The target was an antirestriction ArdB family protein from Yersinia.

Target sequence: MTNLANNIQTASTVTAIKVPNYQRMDIFPLLFGARHIKGEALIYGHMRKFCTAYNGGHWVIFRLSNGGAYLRPDMETARMGVTSNYFDAEISGDAAGIIVTLYALNVLMWEASGNDNEVLLQRLTNNYDWLKDYASEHSERGFIYRAID

Starting binder sequence: MKNLYRFLIYQSFYKNRGKLNEEEKEKYIDLIEKYLEKIKKEDDDEKLKEIFLEFLKESGELFKKFEKENQ

Predicted structure:
Amino acid sequence: MTNLANNIQTASTVTAIKVPNYQRMDIFPLLFGARHIKGEALIYGHMRKFCTAYNGGHWVIFRLSNGGAYLRPDMETARMGVTSNYFDAEISGDAAGIIVTLYALNVLMWEASGNDNEVLLQRLTNNYDWLKDYASEHSERGFIYRAID
Amino acid sequence: MKNLYRFLIYQSFYKNRGKLNEEEKEKYIDLIEKYLEKIKKEDDDEKLKEIFLEFLKESGELFKKFEKENQ
Repeated sequence: MTNLANNIQTASTVTAIKVPNYQRMDIFPLLFGARHIKGEALIYGHMRKFCTAYNGGHWVIFRLSNGGAYLRPDMETARMGVTSNYFDAEISGDAAGIIVTLYALNVLMWEASGNDNEVLLQRLTNNYDWLKDYASEHSERGFIYRAID
Repeated sequence: MKNLYRFLIYQSFYKNRGKLNEEEKEKYIDLIEKYLEKIKKEDDDEKLKEIFLEFLKESGELFKKFEKENQ
């Protein structure tokens, strides 16, 4: 039993910091480039599609230490359904925000690829990967990865 | 002055987005993004004011078109 004291957990290497709402005009272009109005609308649209209980509200912006970002709805929990992935579960609002941000990024990545917009595609791909890296250490990572599968 | 005009354009989007169907919303988003890009590329305060006034005029024309199509 010589290693009983060595159960030290290491902290996540990617952290999230809540940012004030007045930085919205700077964060959304960083996250979605020139398509950031559409990107924001896609987040809300996917939340409405995946969560029938969602009825609007204020969203909080998070910056990631690796360069990414995501939005969180003002909900403690959300019943999220993604029919194409056979996903239906009660998850935290934080996990829901990560999921719908990844979906919005993915839609815009397909659009940018279809328009041969390589600069935008690279920005979107970086943000997608950065958010997935954060999600990989999330306590609800299993739910998140099933929902976006 | 860039940030003021960017802020006013964002506020226009948030104020009006709930009034629009999905097709109208797509057209309005395209208009918003067009003018945010114009503002990003411009540094002269007088030209920035002109860009913002053009946004207001084009936005007004777009909303009048939406109302006619819904009659």

All structures and binding outcomes were computed predictions of the interface and its quality, and none was tested experimentally.

## Round 1: E33S

Following E33S, predicted binding was greatly reduced relative to the starting design, which remained the template for further mutations. Binder Glu33, in helix 2, had formed a salt bridge with target Arg35, packed against Arg35 and Ile37, and hydrogen-bonded to the target backbone at Ile37 and Lys38. The variant could not be placed reliably on the target, probably because serine lacked the charge and reach for these interactions.

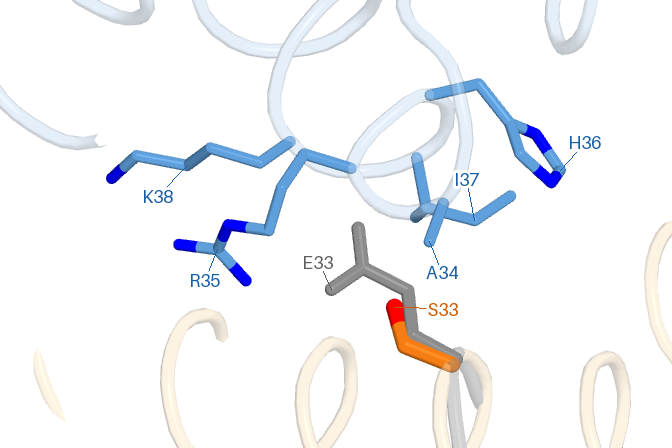
E33S overlaid on the template pose, with the old side chain in gray, the new one in orange and target residues Ala34 to Lys38 in blue. Dashes in these pictures mark polar contacts in a single prediction; only those that persist from model to model count as bonds in the text.

## Round 2: E33A

Predicted binding by the E33A variant trailed far behind that of the template, which was kept. No dependable binding mode emerged. Alanine generally favors helices, so the result pointed to the loss of glutamate's contacts more than to a weakened helix.

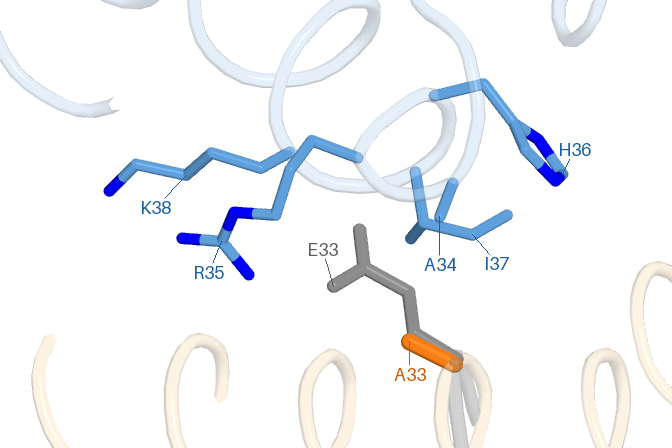
E33A overlaid on the template pose, beside target Arg35, Ile37 and Lys38.

## Round 3: F7L, Y14L, E33L

The mutation set F7L, Y14L and E33L was predicted to underperform the template by a wide margin and was discarded. In binder helix 1, Phe7 had rested on target Met25, while Tyr14 had packed against and hydrogen-bonded to target Glu40. The variant's placement was uncertain. Leucine could supply none of the lost polar contacts, and removing Glu33 may alone have been enough to explain the decline.

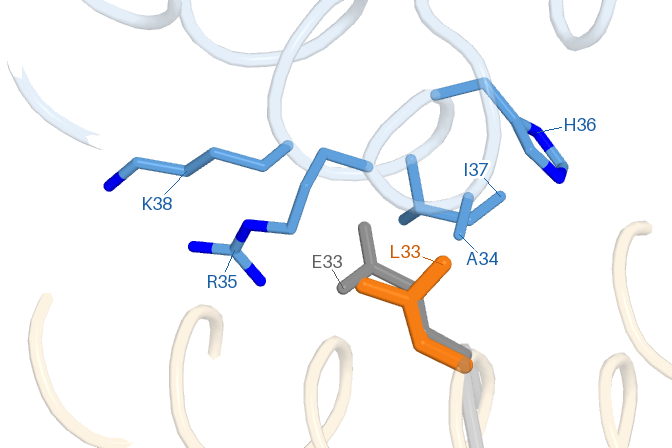
E33L overlaid on the template pose, near target Arg35, Ile37 and Lys38.

## Round 4: F13M, Y14F

Together, F13M and Y14F were a large predicted setback, and neither was retained. They removed the binder's Phe13 ring from target Ile37 and the Tyr14 hydroxyl from target Glu40, leaving no well-defined complex. Either loss could have been responsible.

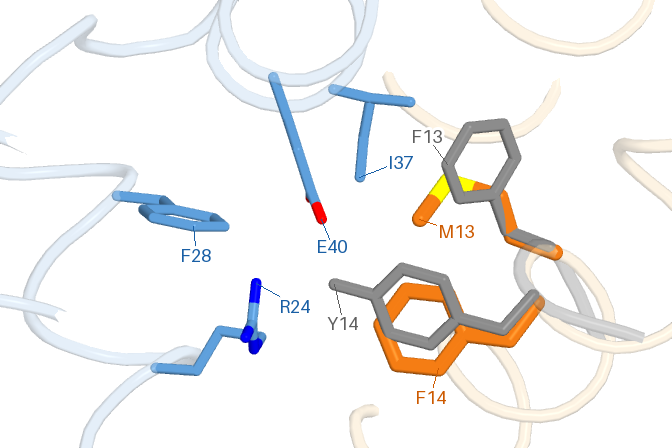
F13M and Y14F overlaid on the template pose, with target Phe28, Ile37 and Glu40.

## Round 5: I29L

When I29L was examined, the prediction was sharply reduced binding, so the template stood. Binder Ile29 had packed against target Ile37 and Lys38, whereas the variant had no reliable orientation. Because leucine is equally large and similarly hydrophobic, the site appeared sensitive to side-chain shape.

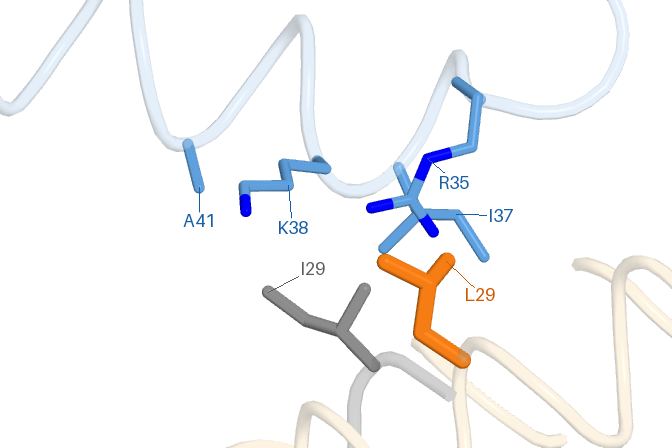
I29L beside target Arg35, Ile37, Lys38 and Ala41.

## Round 6: I29M, E33A

Following I29M and E33A, modelled binding fell steeply, and the pair was dropped. Both original binder residues had contacted target Ile37 and Lys38, and no trustworthy arrangement was found without them. Since E33A had been severely damaging alone, little could be learned about methionine at position 29.

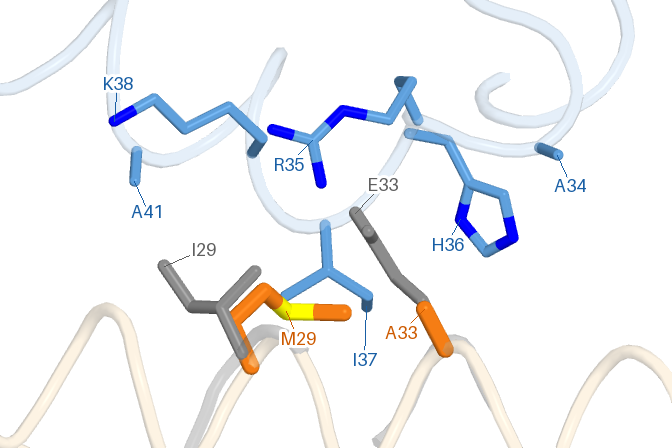
I29M and E33A overlaid on the template pose, near target Arg35, Ile37 and Lys38.

## Round 7: Y10S

Predicted binding by the Y10S variant trailed that of the template, and tyrosine was kept. Binder Tyr10 had lain against target Met25, His36 and Ile37 and hydrogen-bonded to His36. Serine made no persistent contact, presumably being too short to reach this surface.

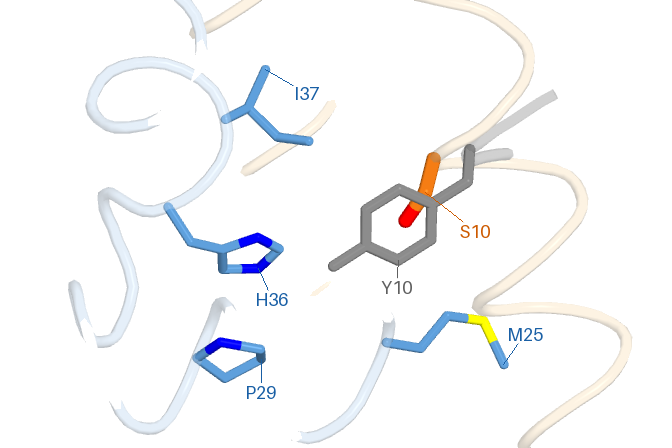
Y10S with target Met25, Pro29, His36 and Ile37.

## Round 8: Y10R, F13L, Y14F

The set Y10R, F13L and Y14F greatly underperformed the template in the predictions and was not adopted. It altered the helix 1 side chains that had met target Met25, His36, Ile37 and Glu40, and the resulting complex was too uncertain to assign new contacts. The binder lost its Phe13 ring and Tyr14 hydroxyl, as in round 4, so the decline could not be pinned on Arg10.

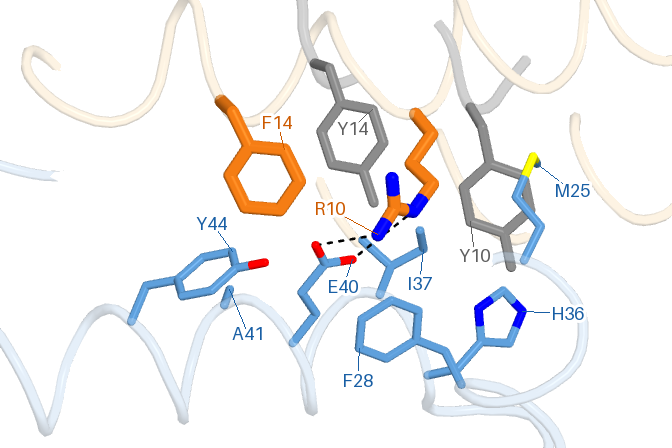
Y10R and Y14F near target Met25, Phe28, His36, Ile37 and Glu40.

## Round 9: N3R, R17I

N3R with R17I was a predicted improvement, and this variant became the template. Binder Asn3 had only grazed target Met25. Arg3 packed against it, formed a salt bridge with target Asp26 and hydrogen-bonded to the backbone of target Tyr22. Binder Ile17 made no lasting contact, whereas Arg17 had leaned on target Tyr44.

Elsewhere, binder Phe13 gained contact with target Glu40, and binder Glu37 lost contact with target Ala34. The new Arg3 interactions were a plausible source of the gain, although neither mutation was tested alone.

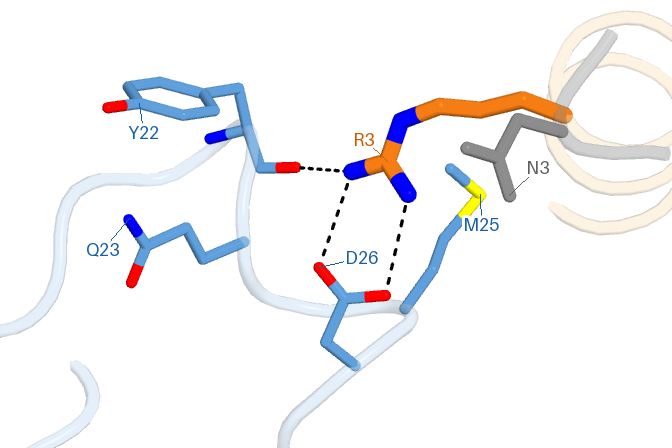
N3R beside target Tyr22, Gln23, Met25 and Asp26.

## Round 10: Y10L, D30E, E33P

For Y10L, D30E and E33P, the prediction was much weaker binding than with the new template, which was retained. Binder Asp30 and Glu33 had both formed salt bridges with target Arg35, and the variant found no convincing position. Proline removed the Glu33 carboxylate and may have distorted helix 2, while leucine could not reproduce the hydrogen bond from binder Tyr10 to target His36. The individual effects remained unresolved.

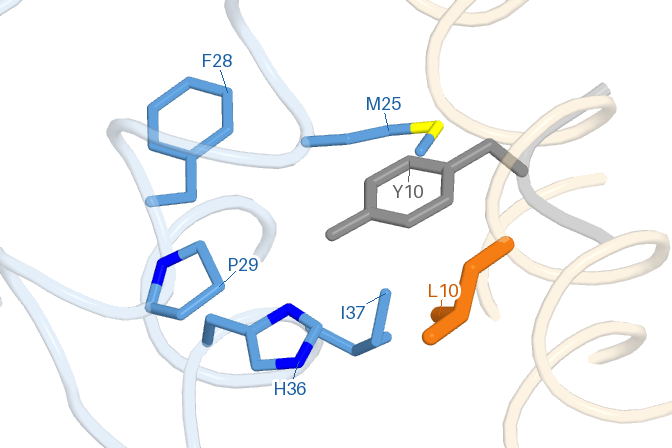
Y10L with target Met25, Phe28, His36 and Ile37.

## Round 11: Y10V, F13V, I29S

Following Y10V, F13V and I29S, predicted binding was severely reduced, and the template was unchanged. All three mutations shrank binder side chains that had surrounded target Ile37. The complex could not be modelled with confidence, consistent with the loss of a hydrophobic enclosure around that residue.

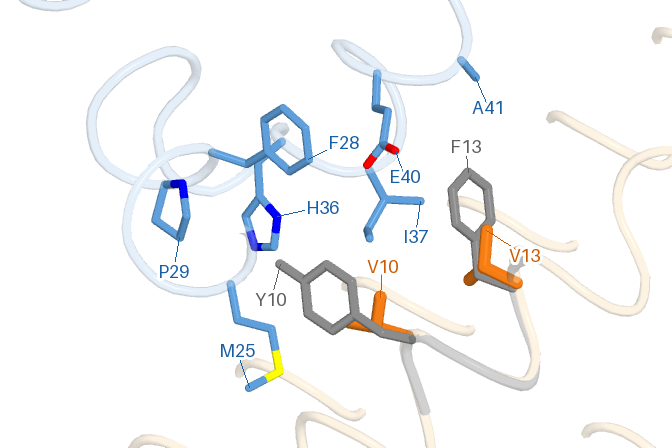
Y10V and F13V overlaid on the template pose, near target Met25, His36, Ile37 and Glu40.

## Round 12: R3V

Computed binding by the R3V variant fell short of the template's, so Arg3 stayed. Valine only brushed target Met25 and lost both the salt bridge to target Asp26 and the hydrogen bond to the target's Tyr22 backbone. This single mutation supported the value of a long, positively charged side chain at binder position 3.

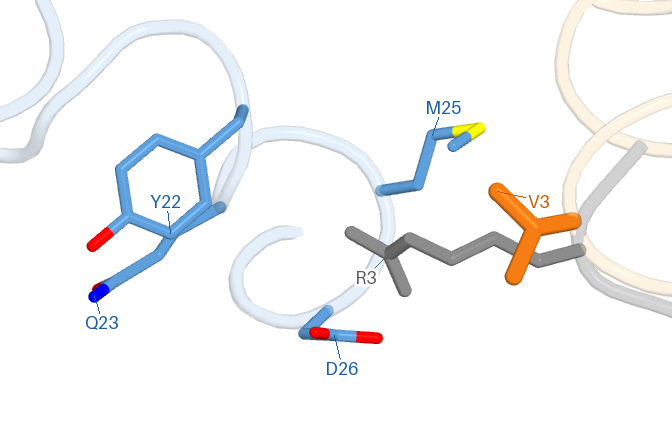
R3V beside target Tyr22, Gln23, Met25 and Asp26.

## Round 13: Y10H

The Y10H variant was predicted to outperform the template and replaced it. Where binder Tyr10 had contacted target Met25, His36 and Ile37, His10 packed against target Phe28 and Ile37, and the hydrogen-bond partner switched from target His36 to Glu40. Unlike serine, histidine apparently kept enough bulk for packing while offering a donor to the acidic side chain.

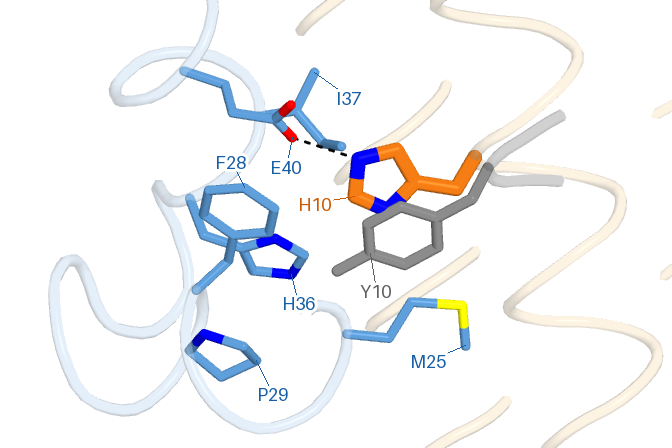
Y10H with target Met25, Phe28, His36, Ile37 and Glu40.

## Round 14: I32V

I32V was a predicted setback and was not carried forward. Both isoleucine and valine at binder position 32 packed against target Ile37, so the contacts alone did not explain the difference. The smaller valine may have fitted less snugly.

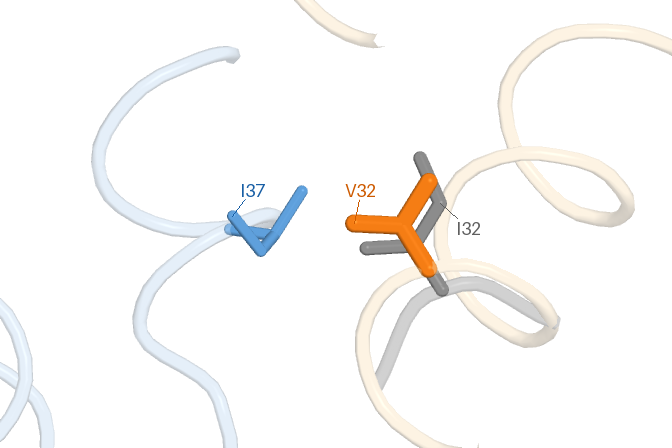
I32V next to target Ile37.

## Round 15: E23D

When E23D was examined, predicted binding was essentially unaltered, and the template kept Glu23. Neither side chain at this helix 2 position engaged the target consistently, and the mutation preserved the negative charge.

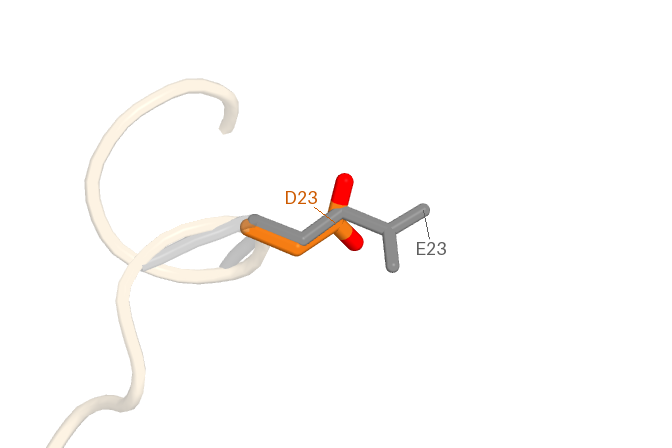
E23D, with no target residue close enough to be drawn.

## Round 16: Y14H

Following Y14H, modelled binding was reduced, and Tyr14 was retained. Binder His14 still hydrogen-bonded to target Glu40, but its packing shifted from that residue to target Tyr44. Binder His10 also lost contact with target Ile37. A hydrogen bond alone therefore seemed insufficient to replace the larger tyrosine.

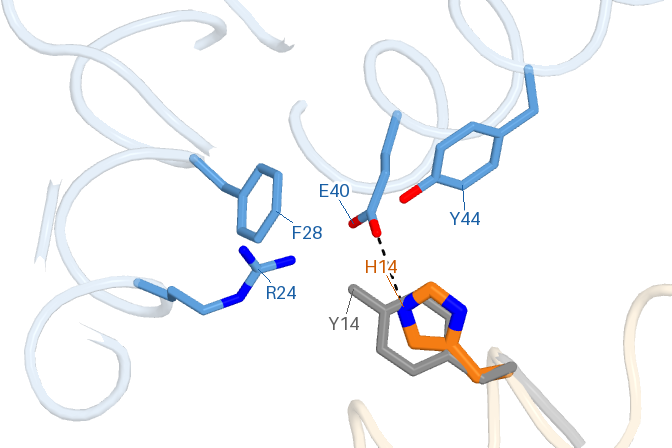
Y14H near target Arg24, Phe28, Glu40 and Tyr44.

## Round 17: F7Y, H10R, F63L

Predicted binding by the variant carrying F7Y, H10R and F63L surpassed that of the template, and all three mutations were kept. Binder Arg10 formed a salt bridge with target Glu40 in place of histidine's hydrogen bond, maintained packing against target Phe28 and exchanged target Ile37 for Met25. Binder Tyr7 rested on target Met25 as Phe7 had, and binder Arg3 regained its packing there. Position 63, in helix 3, made no sustained target contact before or after.

The charge pairing was a likely contributor, though it was not isolated. Arg10 had also appeared in round 8, suggesting that the decline there arose from the accompanying mutations or the different template.

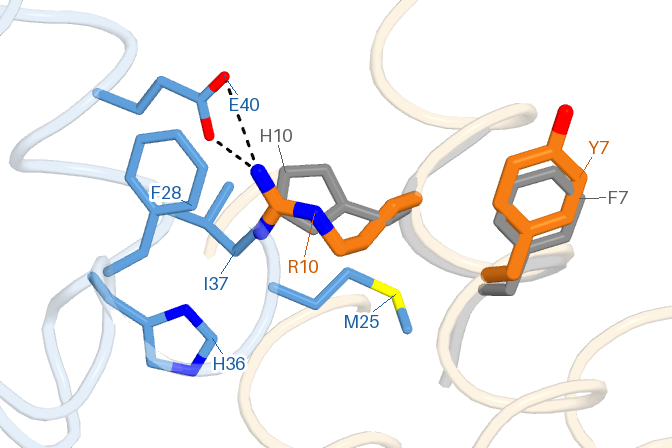
H10R and F7Y with target Met25, Phe28, His36, Ile37 and Glu40.

## Resulting design and target preferences

The round 17 variant was the best overall, with predicted binding far better than that of the starting design. It differed from the start by N3R, F7Y, Y10R, R17I and F63L, and its interface was modelled with confidence.

Final binder sequence: MKRLYRYLIRQSFYKNIGKLNEEEKEKYIDLIEKYLEKIKKEDDDEKLKEIFLEFLKESGELLKKFEKENQ

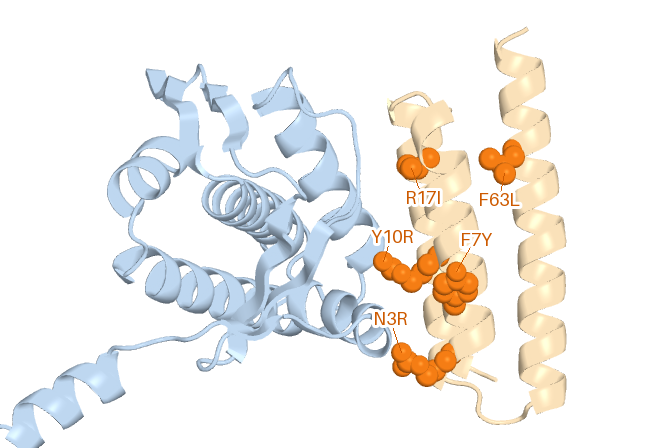
The final complex, with the target in pale blue, the binder in pale orange and side chains that differ from the start as orange spheres.

The predictions favored a binder that enclosed target Ile37 with hydrophobic side chains, supplied by Phe13, Ile29, Ile32 and Leu36, and matched the charges on either side. On helix 2 this meant acidic residues. Binder Glu33 engaged target Arg35 and the nearby backbone, while binder Asp30 and Glu26 paired with target Arg35 and Lys38, respectively.

On helix 1, the predictions favored long basic side chains and aromatic rings. Binder Arg3 and Arg6 paired with target Asp26, hydrogen-bonded to the target backbone and joined an aromatic residue at binder position 7 in covering target Met25. Target Glu40 was best served by binder Tyr14 together with histidine or, in the best design, arginine at position 10.

The changes predicted to be most worth avoiding were removing the binder's Glu33 carboxylate and exchanging Ile29 for leucine. Serine at position 10, valine at 3 or 32 and histidine at 14 were also disfavored, as was every combination that replaced Phe13.